Mutating a minibinder against a four-helix bundle protein

The target is a four-helix bundle protein from Gemmatimonadota, and the sequence used here may be just one domain of it.

Target sequence: MTQTGLPQVTTASDLEDRLVRFGAAICRCINRLPTTRLGLHITSQLLRSATSPAANYAEARAGESQRDFTHKLKLCLKELRETLVWLKLIQELHILRDEQFHKALKEADELVALFVCSVRTLEQRAATTLHKSGIKNQESRMSKHPHRAGSTSLNASP

The starting binder was a three-helix miniprotein of 65 residues: MAILDKYDLYLLVILFEAYEAAERSGSSSSDADSRAIKRYVERYLKENGMTEEEMREFAERYRRQ

Modelled complex:
Amino acid sequence: MTQTGLPQVTTASDLEDRLVRFGAAICRCINRLPTTRLGLHITSQLLRSATSPAANYAEARAGESQRDFTHKLKLCLKELRETLVWLKLIQELHILRDEQFHKALKEADELVALFVCSVRTLEQRAATTLHKSGIKNQESRMSKHPHRAGSTSLNASP
Amino acid sequence: MAILDKYDLYLLVILFEAYEAAERSGSSSSDADSRAIKRYVERYLKENGMTEEEMREFAERYRRQ
């Protein structure tokens, strides 16, 4: 327990470590790709895209601001989405069909989902913080245009 | 044991709150993203020997900072 009475999470179930293990799992799949021109092309693409998310996340953790953190998380998500596409291509072409490949594909899908949720929430919170700052400066602000509905808002969002 | 840093804790709280919202609406088993979040949270709680209530109390305290 911490000195402040706030619970401290003490596990090593850390997302950076998970991204490193994912990169390693993909590298092991790459080693089983054929040495054809197609296999070498996929190897080159996957080696970069599957190992980049861990590096981007490590950079995000070193960021000085929540904005920098969010930006680096978006880079992680971009690379994870690319990785997922290459894995789906491998699956569609039946190049790999074993349990280890399917586990890697499933893990890619799950990581994408986690990063989508995280980025979406962080962006929504950033938008809310700007809204509250505007409210603190004045109580009557421009009408809002919600992106989900075409309804007219009495307070415009930027 | 390793202690999660500030940003890891931030993401954990975000994902837990998304998990709770999906559970309350009954949607946590209805789409792939909600199921991935549920699996992450449940695994985290299991690995740390935490109940959902303990995690909820943690998330509430975290927000007060």

The site on the target combined a stretch near the N terminus, around V9 to T11, with a helical surface carrying Y57, F69, L114, C117 and L122, bordered by charged residues such as R61, E110 and R125. All structures and outcomes described here were computed, and none was measured. A script chose the mutations, and each trial was compared with the parent, the best design up to that point.

Trial 1 changed the binder's Y to E at position 7 and L to T at position 15, and was predicted to diminish binding sharply. Y7 had rested against target F69 and hydrogen-bonded to the backbone of S65, while binder L15 lay on target L114 and C117. The model could not place the variant with confidence. Both mutations removed nonpolar surface, so either could have been responsible.

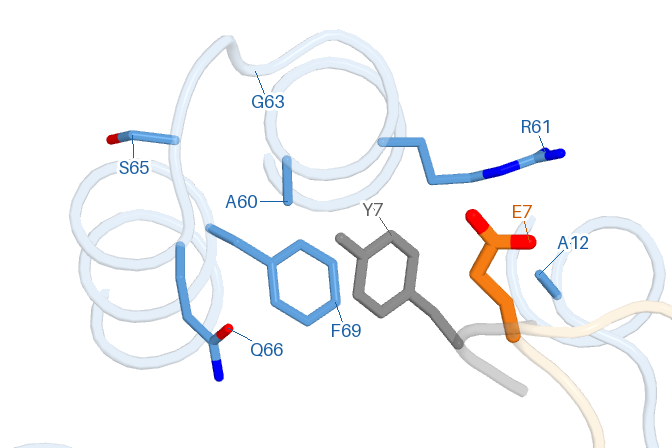
Y to E at position 7 near target R61, S65 and F69, with the old side chain in gray, the new one in orange and target residues in blue. In every panel, a dashed line is a polar contact in that particular model; some don't hold up in repeat predictions, and the text doesn't count them.

In trial 2, Y to L at position 44 made the modelled interaction weaker. The tyrosine had packed against target T11, which the leucine only grazed. The binder shifted and picked up contacts with target V9, T11 and S118 through other residues, but these apparently did not make up for the reach of the aromatic ring.

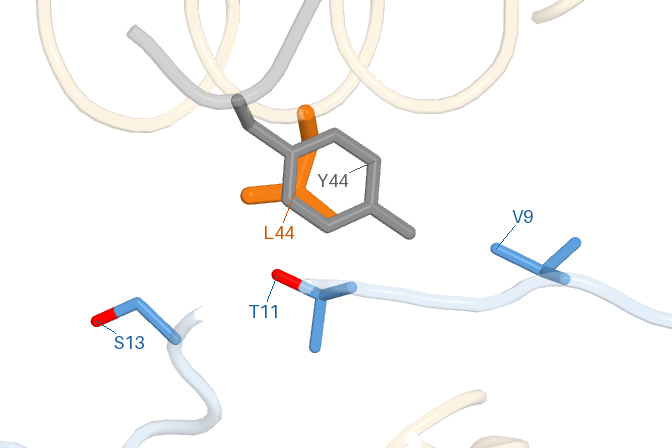
Y to L at position 44, with target V9, T11 and S13.

Trial 3 paired D to Y at position 8 with E to L at position 47, giving a design much less likely to bind, by the model. Although binder D8 sat near the like charge of target D14, it made a salt bridge with R61 and a hydrogen bond with Y57. Binder E47 hydrogen-bonded to target S13. No reliable pose emerged, perhaps because neither replacement could stand in for a carboxylate.

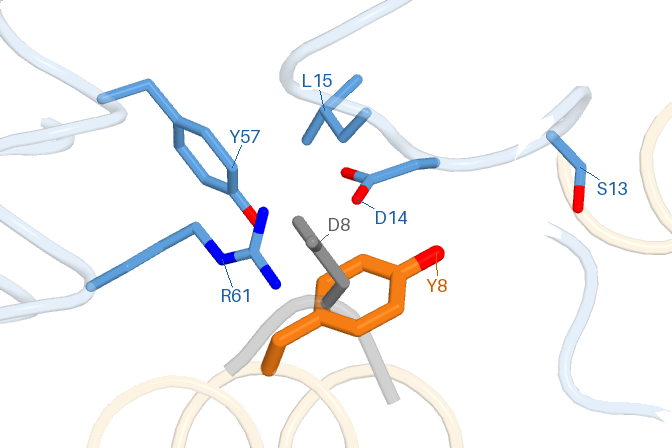
D to Y at position 8, with target D14, Y57 and R61.

Trial 4 introduced Y to K at position 7 and I to K at position 14, and predicted binding fell steeply. Binder Y7 had covered target F69, and I14 had packed against target T121 and L122. The variant had no dependable placement, but burying lysine charges against these surfaces would plausibly be costly.

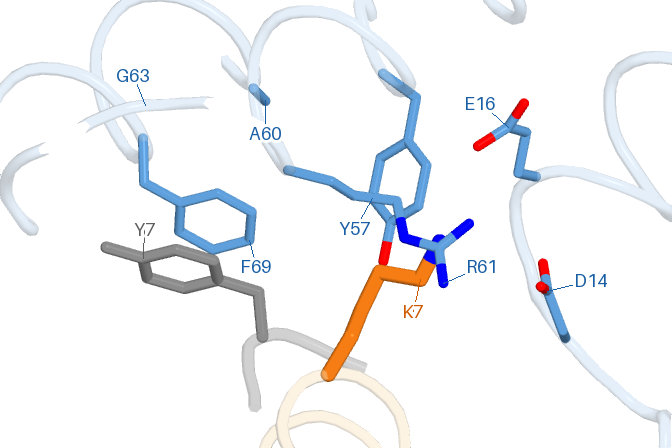
Y to K at position 7, overlaid on the parent's pose, with target Y57, R61 and F69.

With L to Q at position 4 and F to Q at position 58, trial 5 greatly weakened the modelled interaction. Binder L4 had met target V9 through both a backbone hydrogen bond and its side chain, and F58 lay against target P7 and V9. The model found no convincing arrangement for the variant. Glutamine can make the same backbone bond, so the loss of hydrophobic cover seems the likelier cause.

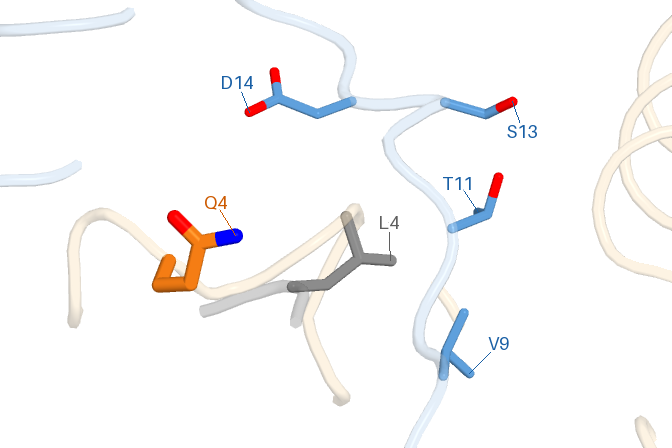
L to Q at position 4, overlaid on the parent's pose, with target V9, T11 and S13.

Trial 6 combined A to V at position 2 with L to I at position 15, and was predicted to diminish binding considerably. Binder V2 kept the backbone hydrogen bond to target T11. Binder I15 still touched target L114 but lost C117, while new contacts appeared elsewhere with target F69 and S118. Isoleucine branches nearer the backbone than leucine and may have fitted less well, though the valine cannot be ruled out.

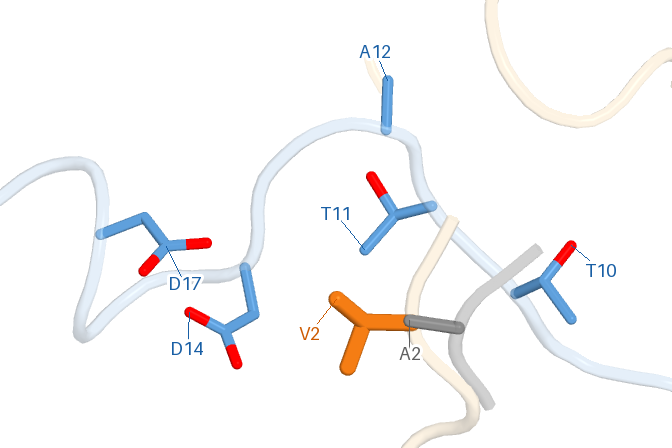
A to V at position 2, with target T10, T11 and A12.

Trial 7 made a single mutation, A to G at position 18, and left the design far less likely to bind, by the model. The alanine had only brushed target C117, and the glycine made no lasting contact. So small a loss hardly explains the result. Glycine may instead have loosened the binder's first helix, which carried much of the interface.

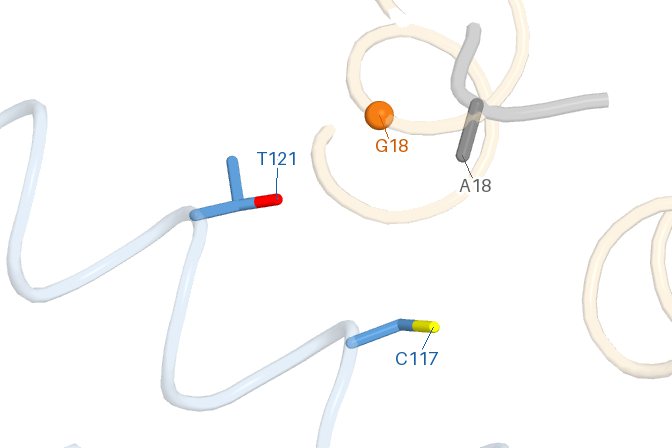
A to G at position 18, with target C117 and T121.

In trial 8, M to F at position 1 and L to N at position 11 made the modelled interaction much weaker. Binder M1 had leaned on target T10, and L11 had nestled among target Y57, F69 and L73. The variant's position was uncertain. A polar amide in that hydrophobic pocket is the natural suspect, although it was not tested alone.

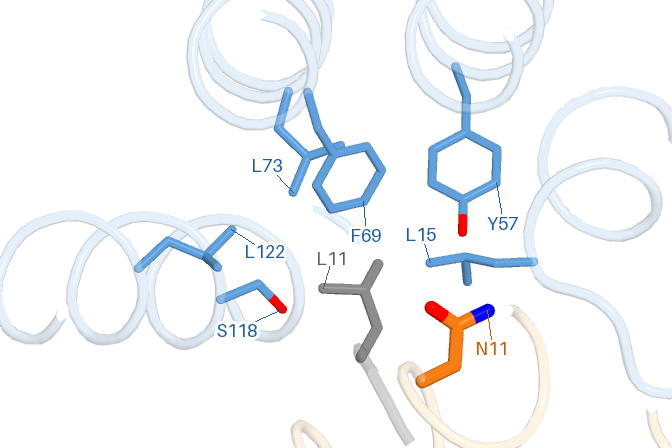
L to N at position 11, overlaid on the parent's pose, with target Y57, F69 and L73.

Trial 9 took E to Q at position 17 together with A to G at position 18, and predicted binding dropped heavily. No trustworthy pose was found. Glutamine lacks the charge for the salt bridge that binder E17 made with target R125, but the glycine had already been damaging by itself, so the value of that bridge remained unclear.

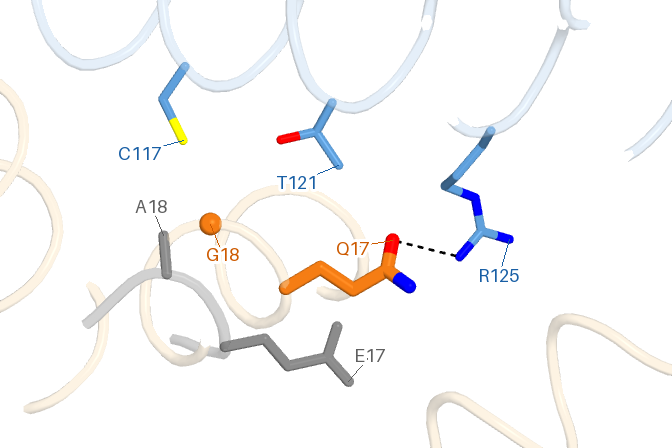
E to Q at position 17 and A to G at position 18, with target C117, T121 and R125.

Trial 10 changed L to F at position 15 and was predicted to boost binding. The phenylalanine kept the leucine's contacts with target L114 and C117 and also reached the target's own L15, as the binder settled into a shifted pose. The larger ring probably filled a hydrophobic space that leucine had only partly occupied. This variant became the parent.

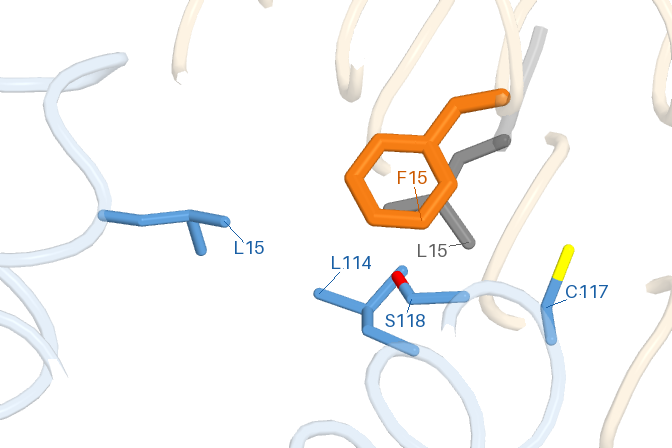
L to F at binder position 15, with target L15, L114, C117 and S118.

Trial 11, M to Y at position 1, left predicted binding essentially unchanged. In the new parent the methionine had no persistent contact with the target, and the tyrosine found none either, as might be expected at a mobile chain end. A salt bridge from binder D5 to target R61 appeared without a clear benefit, and the parent was kept.

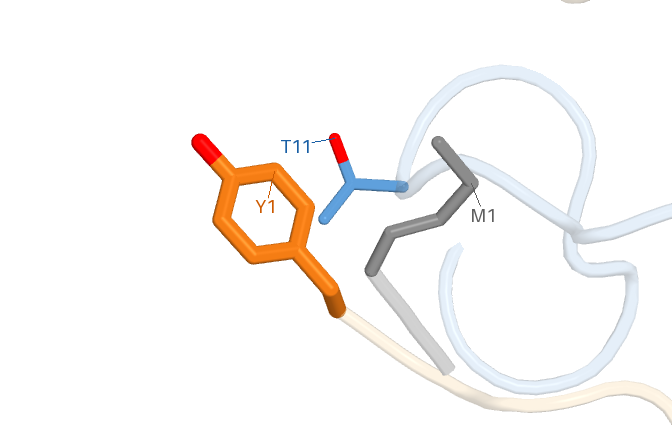
M to Y at position 1 near target T11, with the parent overlaid on the variant's pose.

In trial 12, Y to K at position 10 and D to I at position 33 made the modelled interaction stronger. The lysine kept the tyrosine's hydrogen bond to target Q66 but gave up its packing against Q66 and L122. At position 33, the aspartate had touched target A113, and the isoleucine extended that contact to V116. A hydrophobic side chain should suit those neighbours better than a charged one, though the credit could not be divided. Both mutations were carried forward.

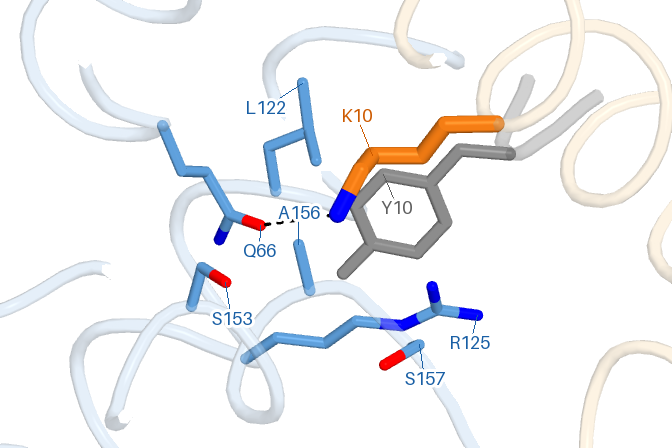
Y to K at position 10, with target Q66, L122 and R125.

Trial 13 brought A to P at position 18 and I to N at position 37, and the design was much less likely to bind, by the model. The pose moved, and the proline pressed on target C117 more than the alanine had. Binder I37 had packed on that cysteine, whereas the asparagine merely skimmed it and target L114. Proline may have distorted the first helix, and asparagine offered a poor hydrophobic partner.

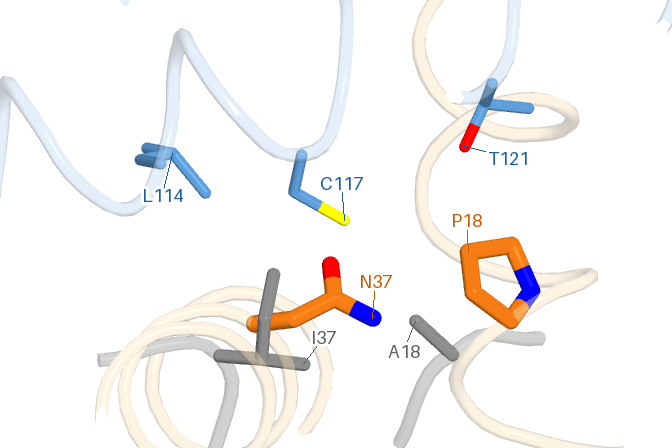
A to P at position 18 and I to N at position 37, with target L114, C117 and T121.

Trial 14, F to M at position 15 with N to V at position 48, was predicted to diminish binding substantially. The methionine held on to target L114 but lost C117, as isoleucine had earlier. Position 48 traded a faint touch on target T10 for faint ones on P7 and V9. Binder L11 gained target L73, and binder R39 no longer sat by the like charge of target K106, yet neither was enough. Losing the ring is a plausible cause, though the valine may have contributed.

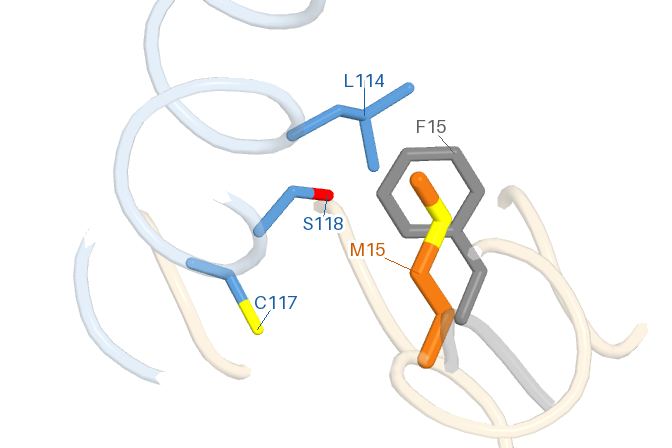
F to M at position 15, with target L114, C117 and S118.

With Y to W at position 7 and Y to F at position 44, trial 15 produced a design more likely to bind, by the model. The tryptophan kept the tyrosine's packing on target R61, S65, Q66 and F69 and spread onto G63 and E64, hydrogen-bonding to the backbone of G63 instead of S65 and Q66. Position 44 moved from target T10 to V9, a sensible partner for a ring without a hydroxyl. Binder A2 and L4 also regained backbone hydrogen bonds to target T11 and V9, and binder M1 picked up target A12. Either mutation could have driven the gain, and both entered the parent.

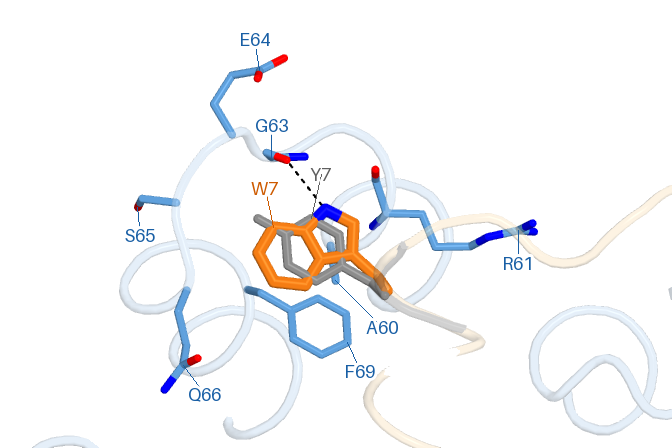
Y to W at position 7, with target R61, G63, E64, S65, Q66 and F69.

Trial 16 changed M to L at position 55 and made no appreciable difference to the modelled interaction. Neither side chain, on the binder's third helix, stayed in touch with the target, so the parent was retained.

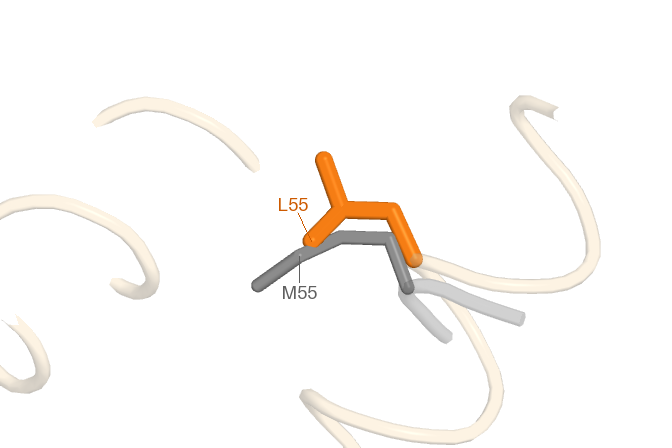
M to L at position 55, with no target residue near enough to show.

The best design overall came from trial 15, carrying W7, K10, F15, I33 and F44. Its interface was confidently modelled, and it was predicted to bind far better than the starting design.

Final sequence: MAILDKWDLKLLVIFFEAYEAAERSGSSSSDAISRAIKRYVERFLKENGMTEEEMREFAERYRRQ

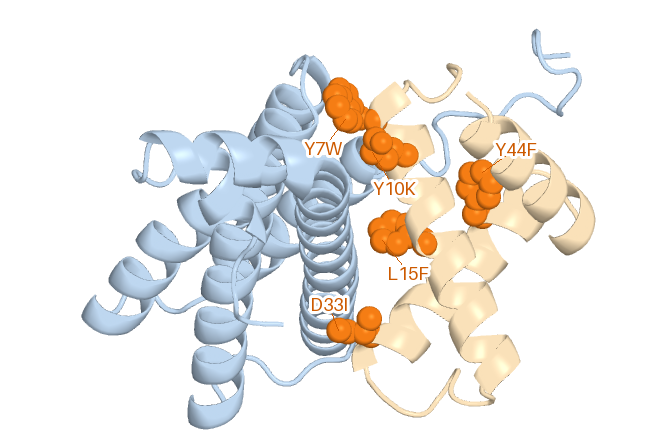
The final complex, with the target in pale blue, the binder in pale orange and the side chains that differ from the start as orange spheres.

For this target, the predictions favor a hydrophobic face on the binder's first helix: a large aromatic at position 7 between target R61 and F69, leucine at 11 against Y57 and F69, isoleucine at 14 against T121 and L122, and phenylalanine at 15 against L15, L114 and C117. The second helix extends that face with isoleucines at 33 and 37 over target A113, V116 and C117, tyrosine at 40 on L114, and an aromatic at 44 near V9. Among the gains, only phenylalanine at 15 was shown on its own.

Around this core, the favored design pairs the backbone of binder positions 2 and 4 with target T11 and V9, and keeps a nonpolar side chain at 4. It offers acids at 5 and 8 to target R61 and at 17 to R125, an arginine at 39 to E110, and a hydrogen-bonding side chain at 10 to Q66. The predictions argue against glycine at 18, leucine at 44 and, on the evidence of paired mutations, proline at 18, nonaromatic replacements at 15, loss of the acid at 8, and polar or charged residues on the hydrophobic face.